# Fitting a nanobody to a helix-turn-helix protein

The surface covered by this nanobody was mostly helical, with charged side chains scattered around small nonpolar patches. It belonged to an HTH cro/C1-type domain-containing protein from an unclassified Tsarbombavirus. All structures and binding outcomes described here were computed predictions, not measurements.

Target: MTNKKTTKSTATPKRMKKYRMDKGFTIYTLAERLGVDESSVCNWENGQKYPRRGNLMALEDTLGVSYRELFEDLTPEEMREIDNRRYKREQA

Starting nanobody: QVQLVESGGGLVQAGGSLRLSCAASGFTISDAYAAWYRQAPGKEREWVAAISSRRDSTKYADSVKGRFTISRDNAKNTVYLQMNSLKPEDTAVYYCYVDDLDDYWGQGTQVTVSA

Predicted complex (target, then binder):
């Protein structure tokens, strides 16, 4: 489904990114688990593309989260949480 | 601390070339997926090129295929984007993206291609 209301052309990162990171997957390890290339995973989670049905089901199974949650936009709070996680790790 | 610093942007005439650099510190890029994205004013950020975390396999957006080349120099911990045959449509802020356990974005470097 295309987002007809976002004529501004700004893609928003998807909550899939959060769930991937929460499970400890890198782009590489998730891509290997799913049998896809790294650019596919990257583009799904950064809102550039949507996975086809087979990959979507595998993604749901792997991350333990339904597609409805995976492909919601990250909220500003969630984006700040991801940024804070990186900041805290850099401080350690 | 982890840092990505882009450089090499600037103003160039159509048909010209630029080489963007993305230098990483605080982590090793040889184990990471790296990509370049770009964003023109009023447009969505778009993926441009990527180099895989292992075999240095590369992929490109159709709009830049044959003109742009992504590469990695592990000794310098740096990812490059060689941009040839530049067009005004390539005008954008170019962002380096690196993903390992966490993702990292650079601050961006402006590329402006004049007719």
């Amino acid at each position: 489904m295309t987002n007809k209301k976002t004529t501004k052309s700004t893609a928003t990162p998807k909550r899939m990114k959060k769930y991937r990171m929460d499970k400890g997957f890198t782009i590489y390890t998730l891509a290997e688990r799913l049998g896809v290339d790294e650019s596919s995973v990257c583009n799904w989670e950064n809102g550039q593309k949507y996975p086809r049905r087979g990959n979507l089901m595998a993604l749901e199974d792997t991350l333990g989260v339904s597609y409805r949650e995976l492909f919601e936009d990250l909220t500003p709070e969630e984006m700040r949480e991801i940024d804070n996680r990186r900041y805290k790790r850099e401080q350690a | 601390q982890v840092q990505l610093v882009e450089s090499g942007g600037g103003l160039v005439q159509a048909g010209g070339s630029l080489r963007l650099s993305c230098a990483a510190s605080g982590f090793t890029i040889s184990d990471a997926y790296a990509a370049w994205y770009r964003q023109a004013p009023g447009k969505e950020r778009e993926w441009v090129a990527a180099i895989s975390s292992r075999r240095d396999s590369t992929k490109y957006a159709d709009s830049v295929k044959g003109r742009f080349t992504i590469s990695r120099d592990n000794a310098k911990n740096t990812v490059y984007l060689q941009m040839n045959s530049l067009k005004p449509e390539d005008t954008a802020v170019y962002y380096c993206y690196v993903d390992d356990l966490d993702d990292y974005w650079g601050q961006g470097t402006q590329v402006t291609v004049s007719a």

Residues are numbered sequentially along each chain, not by an antibody scheme. Every mutation was made in the binder, and each round built on the current lead, the best design up to that point.

## CDR2 and the surface around target E38

Round 1 made S52R/S53N. Binder S52 had only grazed target E38, while S53 held it through side-chain and backbone hydrogen bonds. The variant was predicted to bind less avidly than the current lead. It had no reliable pose, so crowding by the larger side chains was only a possible explanation.

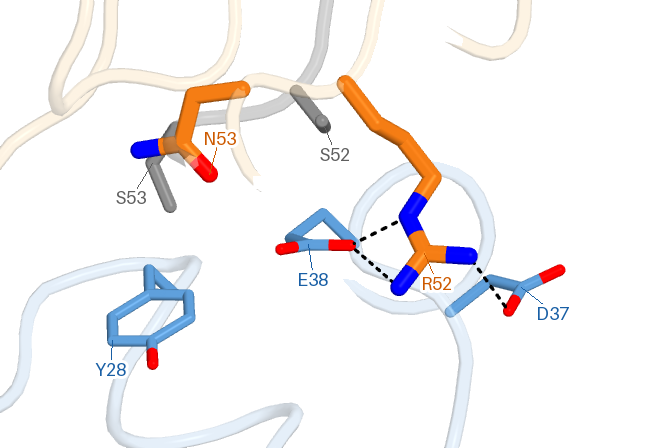
S52R/S53N beside target Y28, D37 and E38, with old side chains gray, new ones orange and target residues blue. Dashes in these pictures mark polar contacts in a single prediction; the text counts only contacts that most of the models share.

Round 2 combined S53T/Y97T/Y104N. Besides the S53 bonds to target E38, this involved Y97, which lay against target C42, and Y104, which hydrogen-bonded to target R89. The result was presumably an inferior binder. With no trustworthy complex, the loss could not be traced to any one contact.

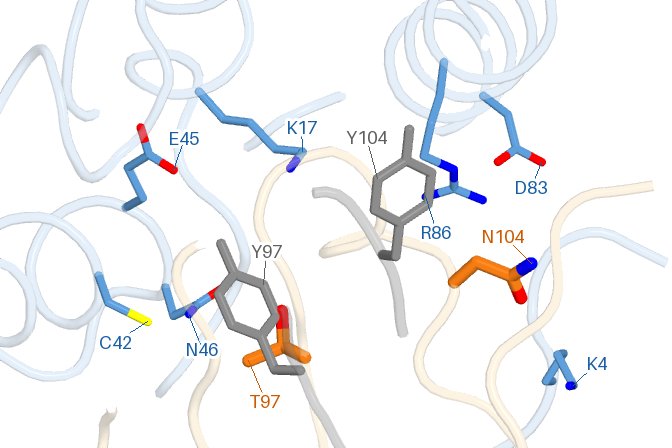
Y97T and Y104N with target K4, K17, C42, E45, N46, D83 and R86.

Round 3 tested S53T alone, at the serine bonded to target E38. It made predicted binding weaker and left the pose uncertain. Threonine keeps the hydroxyl but adds a methyl group next to the backbone, and that branch may have disturbed the hydrogen-bond geometry.

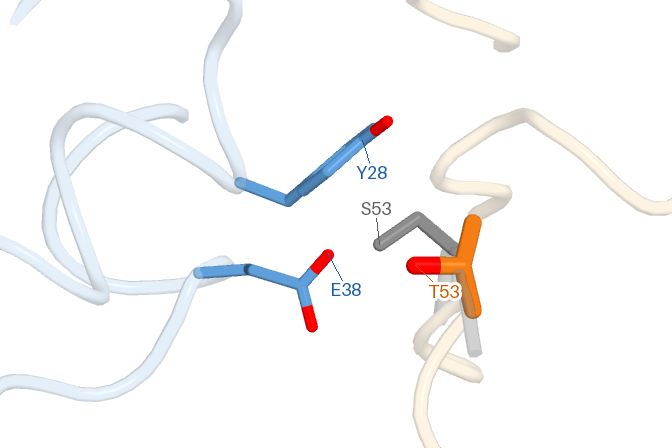
S53T near target Y28 and E38.

## CDR3 and the target's C-terminal end

Round 4 brought I29G/T58I/D102P. Neither I29 nor T58 had touched the target consistently, but D102 rested on target R86 and formed a salt bridge with R89. Modelled engagement fell, with no dependable pose. Lost charge pairing or altered loop flexibility could each have contributed.

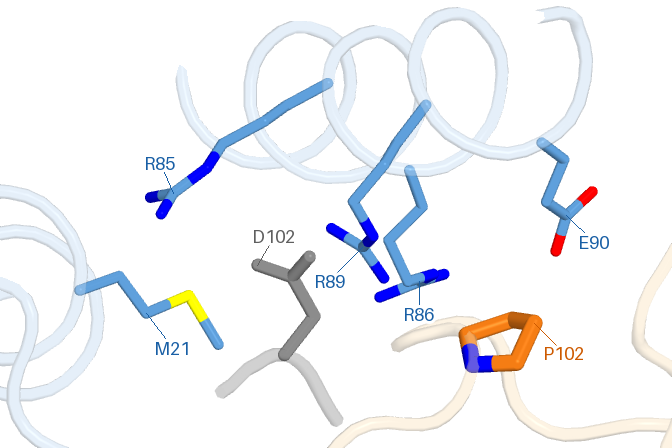
D102P laid onto the earlier pose, with target M21, R85, R86, R89 and E90.

In round 5, Y104H replaced the tyrosine that hydrogen-bonded to target R89. The change seemed to hurt predicted binding. The variant could not be placed with confidence, but the shorter histidine may have failed to reach that arginine.

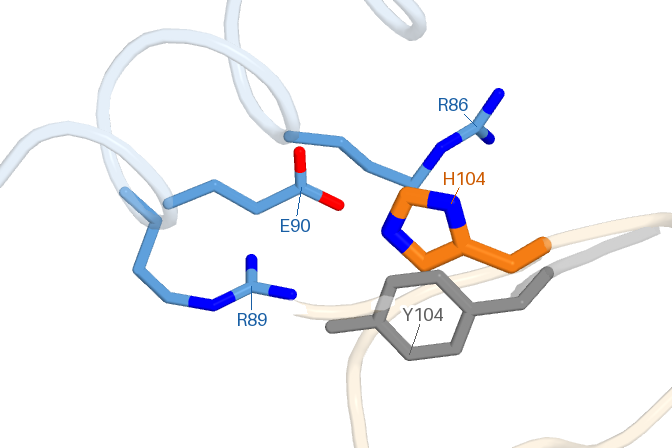
Y104H laid onto the earlier pose, with target R86, R89 and E90.

## Contacts across the binding loops

Round 6 made S52T, where the serine had brushed target E38. The variant was expected to bind less avidly than the current lead. No clear pose emerged, though the result suggested little room for an extra methyl group.

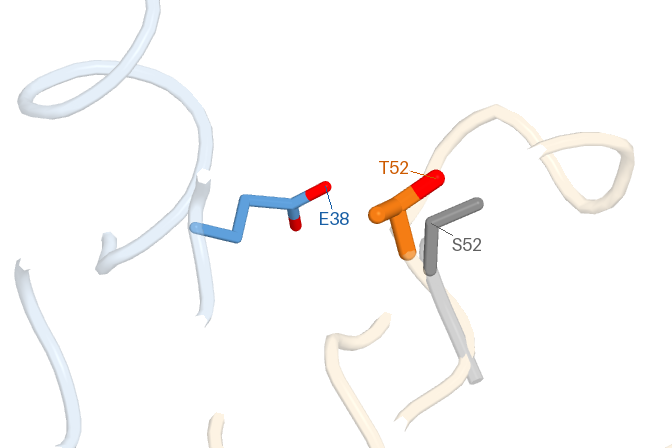
S52T next to target E38.

Round 7 tried D100L, at an aspartate in light contact with target R20, T26 and I27. This presumably made the binder inferior, and its placement was unresolved. The aspartate may have helped shape CDR3 or complemented the nearby arginine.

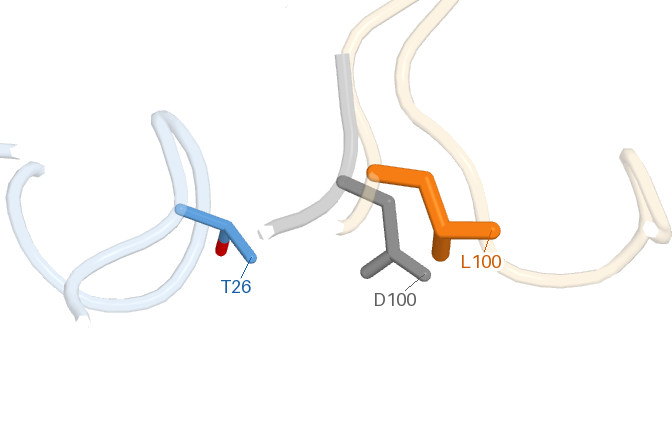
D100L next to target T26.

Round 8 combined Y33R/S52I/D103Q. Y33 had covered target I27, E38, S39 and C42 and hydrogen-bonded to S39, S52 had skimmed E38, and D103 had formed salt bridges with target K17 and R86. Together the mutations weakened predicted binding. No firm pose was available to separate lost aromatic packing from crowding or lost charge.

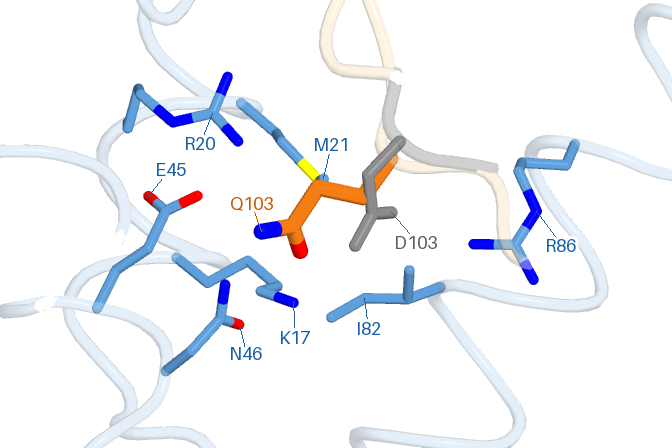
D103Q laid onto the earlier pose, among target residues including K17, R20, E45 and R86.

Round 9 made L101F, still on the starting design. The leucine had rested on G24 and T26 in a target loop. Predicted engagement improved greatly, and the variant became the current lead.

F101 kept those contacts, added target M21, F25 and R89, and made a backbone hydrogen bond to target R20. Elsewhere, binder Y104 gained a hydrogen bond to target E90, while D99 lost its salt bridge to target R20 and D103 its packing on target K17. The broad ring probably covered this patch more fully than leucine, enough to outweigh those losses.

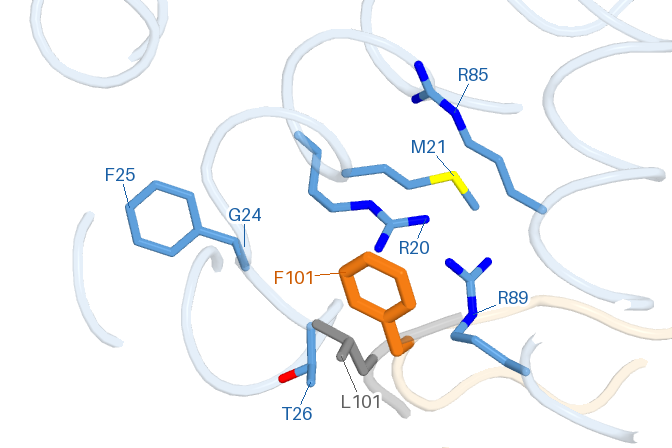
L101F with target R20, M21, G24, F25, T26, R85 and R89.

## The target's stretch from D37 to N46

Round 10 introduced A50W/S53R/K59Y. A50 had just reached target S39, S53 had bonded to target E38, and K59 had formed a salt bridge with target D37. The combination seemed to hurt badly in the prediction, leaving no credible pose. Added bulk and the loss of the lysine's charge were both plausible causes.

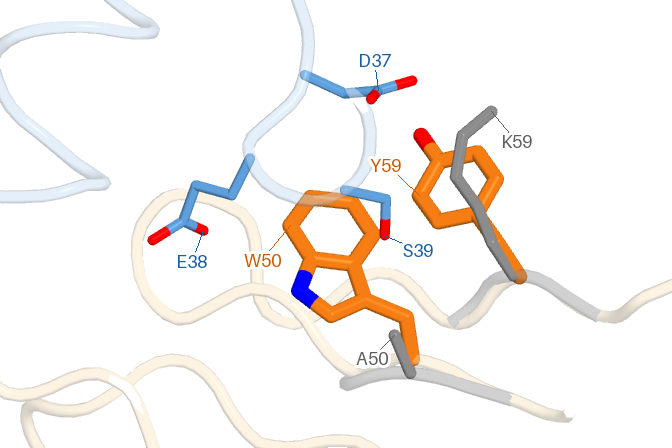
K59Y and A50W laid onto the earlier pose, with target D37, E38 and S39.

Round 11 made R54S/Y97L. R54 had leaned on target Y28, while Y97 touched target C42 and hydrogen-bonded to N46. The variant was predicted to bind far less avidly than the current lead. Its geometry was uncertain, but both replacements were smaller and may have left gaps, and leucine had no hydroxyl to offer.

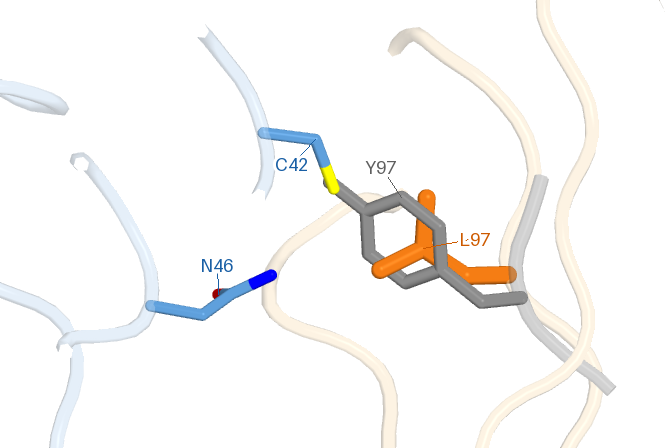
Y97L beside target C42 and N46.

Round 12 paired Y33L/S52A. Y33 had lain across target E38, S39 and C42, hydrogen-bonding to S39, and S52 had sat at the fringe of E38. The pair presumably made a superior binder and was carried forward along with F101.

L33 still touched target E38 and C42, and A52 remained marginal. In the binder's framework, Y37 gained a hydrogen bond to target N46, and W47 traded target S39 for packing and a backbone hydrogen bond with Q48. The smaller side chains may have let the framework settle differently.

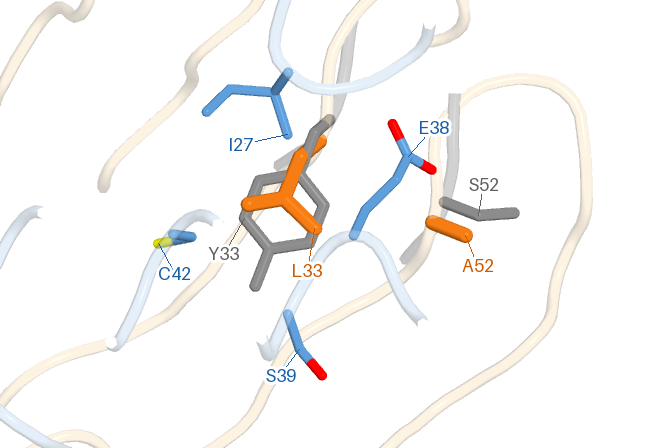
Y33L/S52A with target I27, E38, S39 and C42.

## The CDR3 tip and its neighbors

Round 13 made F101Y/D102N. F101 had nestled against target M21, G24, F25 and R89, while D102 touched target R86 and paired with R89. Predicted binding became much weaker, with no convincing pose. A hydroxyl in a largely nonpolar patch might have been costly, as might the lost salt bridge.

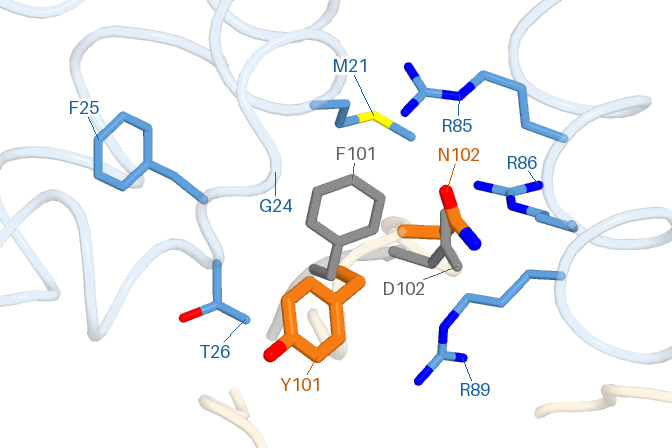
F101Y/D102N with target M21, G24, F25, T26, R85, R86 and R89.

Round 14 combined D31G/A52S/D102L. D31 had no steady partner, A52 had grazed target E38, and D102 had engaged target R86 and R89. Modelled engagement dropped sharply.

L102 lay against target M21, R85, R86 and R89, and binder D100 took over the salt bridge to R89. However, binder W47 lost contact with target Q48 and K49, and binder K59 with target S39. These changes did not reveal which mutation was responsible.

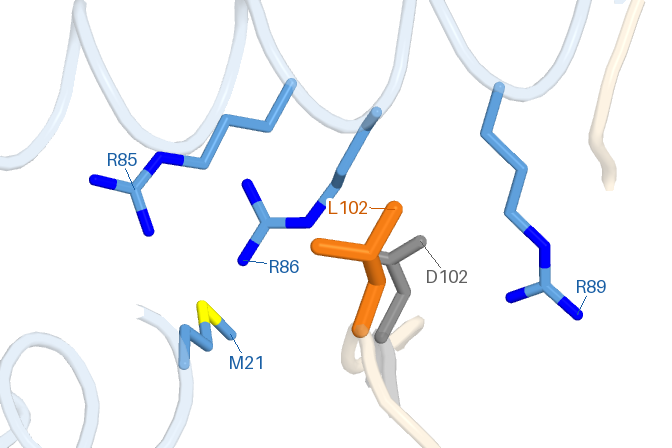
D102L with target M21, R85, R86 and R89.

Round 15 tried S53R/D103G. S53 had hydrogen-bonded to target E38, and D103 had a salt bridge to target K17 and a backbone hydrogen bond to R86. The change seemed to do little to predicted binding, so the current lead stayed.

The backbone bonds survived at both positions, and R53 reached target Y28. Small gains, such as binder L33 meeting target I27, may have balanced losses such as the K17 salt bridge and the bond from binder Y97 to target N46.

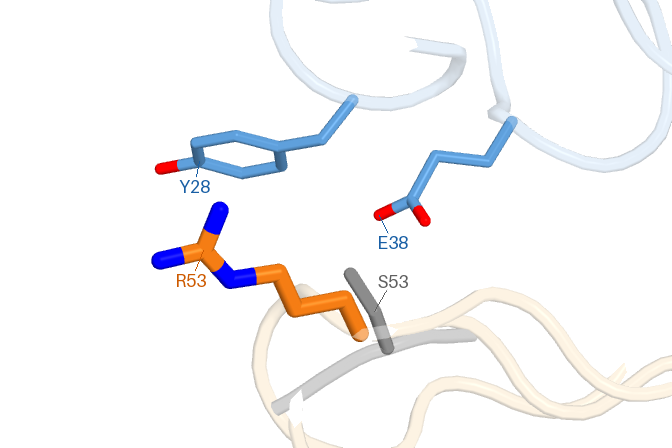
S53R beside target Y28 and E38.

Round 16 made R54K/F101L/Y104W. R54 had touched target Y28, F101 had covered the patch around target M21 and G24, and Y104 had contacted target R86 and E90. The variant was expected to bind far less avidly than the current lead.

The pose shifted. K54 had no steady contact, L101 touched only target M21, and W104 kept target R86 without the hydrogen bond to E90. Given round 9, losing the phenylalanine probably contributed, although it was not isolated here.

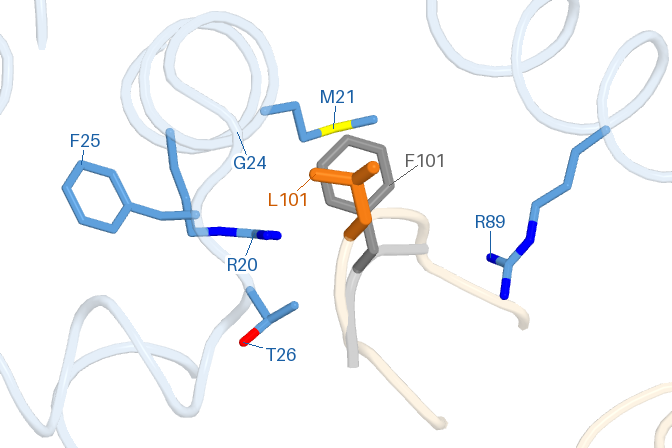
F101L with target R20, M21, G24, F25, T26 and R89.

## The center, around target I27 and C42

Round 17 made L33Y alone, where leucine had touched target E38 and C42. This presumably left the binder inferior to the current lead.

Tyrosine recovered its hydrogen bond to target S39, but the framework lost hydrogen bonds from Y37 to target N46 and from R45 and W47 to target Q48. In this background, leucine apparently suited the framework contacts better.

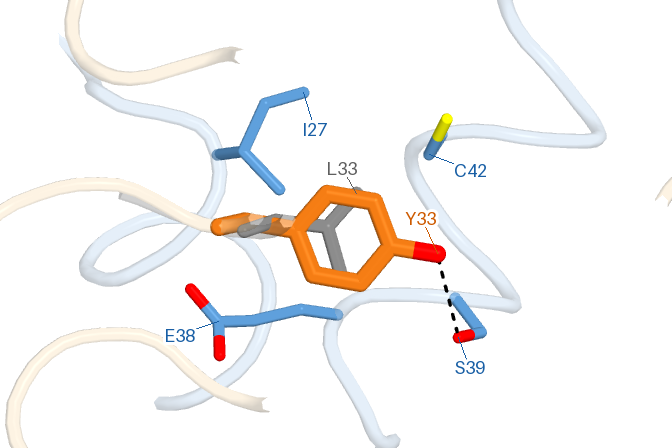
L33Y with target I27, E38, S39 and C42.

Round 18 combined L33Y/D99G/D102L. L33 had touched target E38 and C42. D99 had rested on target I27 and paired with R20, but also sat near the like charge of target E45. D102 had contacted target R86 and R89. The mutations made predicted binding stronger, and all were kept.

The pose shifted, with Y33 bonded to target S39, G99 only brushing target I27, and L102 against target M21, R85 and R86. Binder Y97 now reached target I27, and framework E44 and R45 gained contacts with target S9 and Q48, although Y37 and W47 lost some of theirs. Relief of charge repulsion and new nonpolar packing may have worked together. L33Y and D102L had both appeared in poorer variants, but D99G was never tested alone and could not take sole credit.

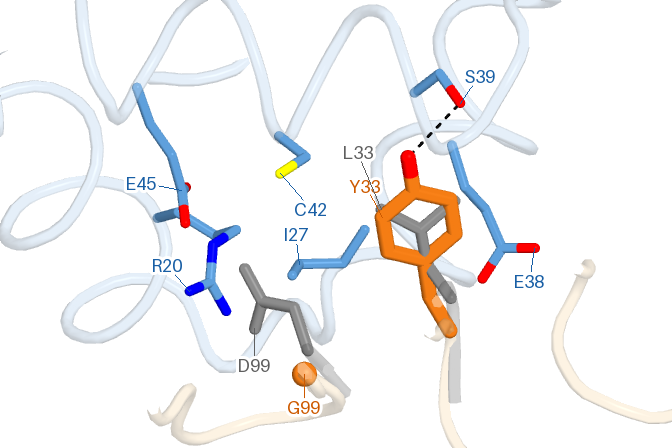
L33Y and D99G with target R20, I27, E38, S39, C42 and E45.

## What this surface wants

The round 18 design was the best overall and was predicted to bind far better than the start. Its net mutations were S52A/D99G/L101F/D102L.

Final nanobody: QVQLVESGGGLVQAGGSLRLSCAASGFTISDAYAAWYRQAPGKEREWVAAIASRRDSTKYADSVKGRFTISRDNAKNTVYLQMNSLKPEDTAVYYCYVGDFLDYWGQGTQVTVSA

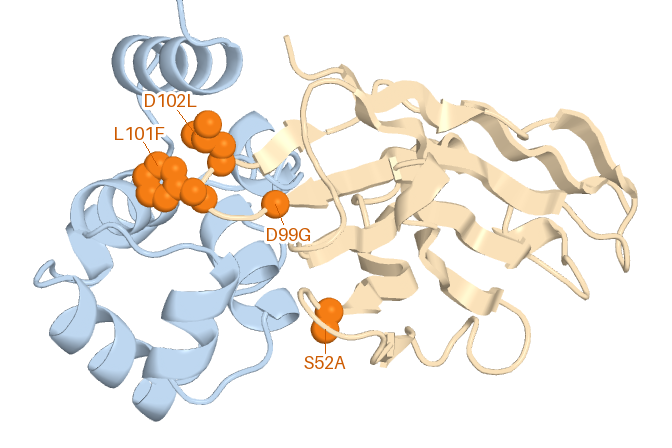
The whole final complex, with the target pale blue, the binder pale orange and side chains that differ from the start as orange spheres.

Most clearly, the predictions favored phenylalanine at binder position 101, against target M21 and G24. Glycine at 99 and leucine at 102 were favored as a package with tyrosine at 33, while leucine was preferred at 33 when both aspartates remained. A residue's value therefore seemed to depend on the rest of the interface.

Around target Y28, D37 and E38, the favored binder had a small residue at 52, hydrogen bonding from 53, R54 for packing and K59 for a salt bridge. It also kept Y97 over target C42, D100 by target T26 and Y104 by target R86, with framework Y37, R45 and W47 extending the contact. Binder D103 paired with target K17 and R86, though it appeared dispensable alongside S53R.

The predictions argued against threonine at 52 or 53, leucine at 100 and histidine at 104, each tested alone. Less directly, because other mutations came with them, they discouraged proline at 102, smaller side chains at 97 and replacing the phenylalanine at 101 with tyrosine.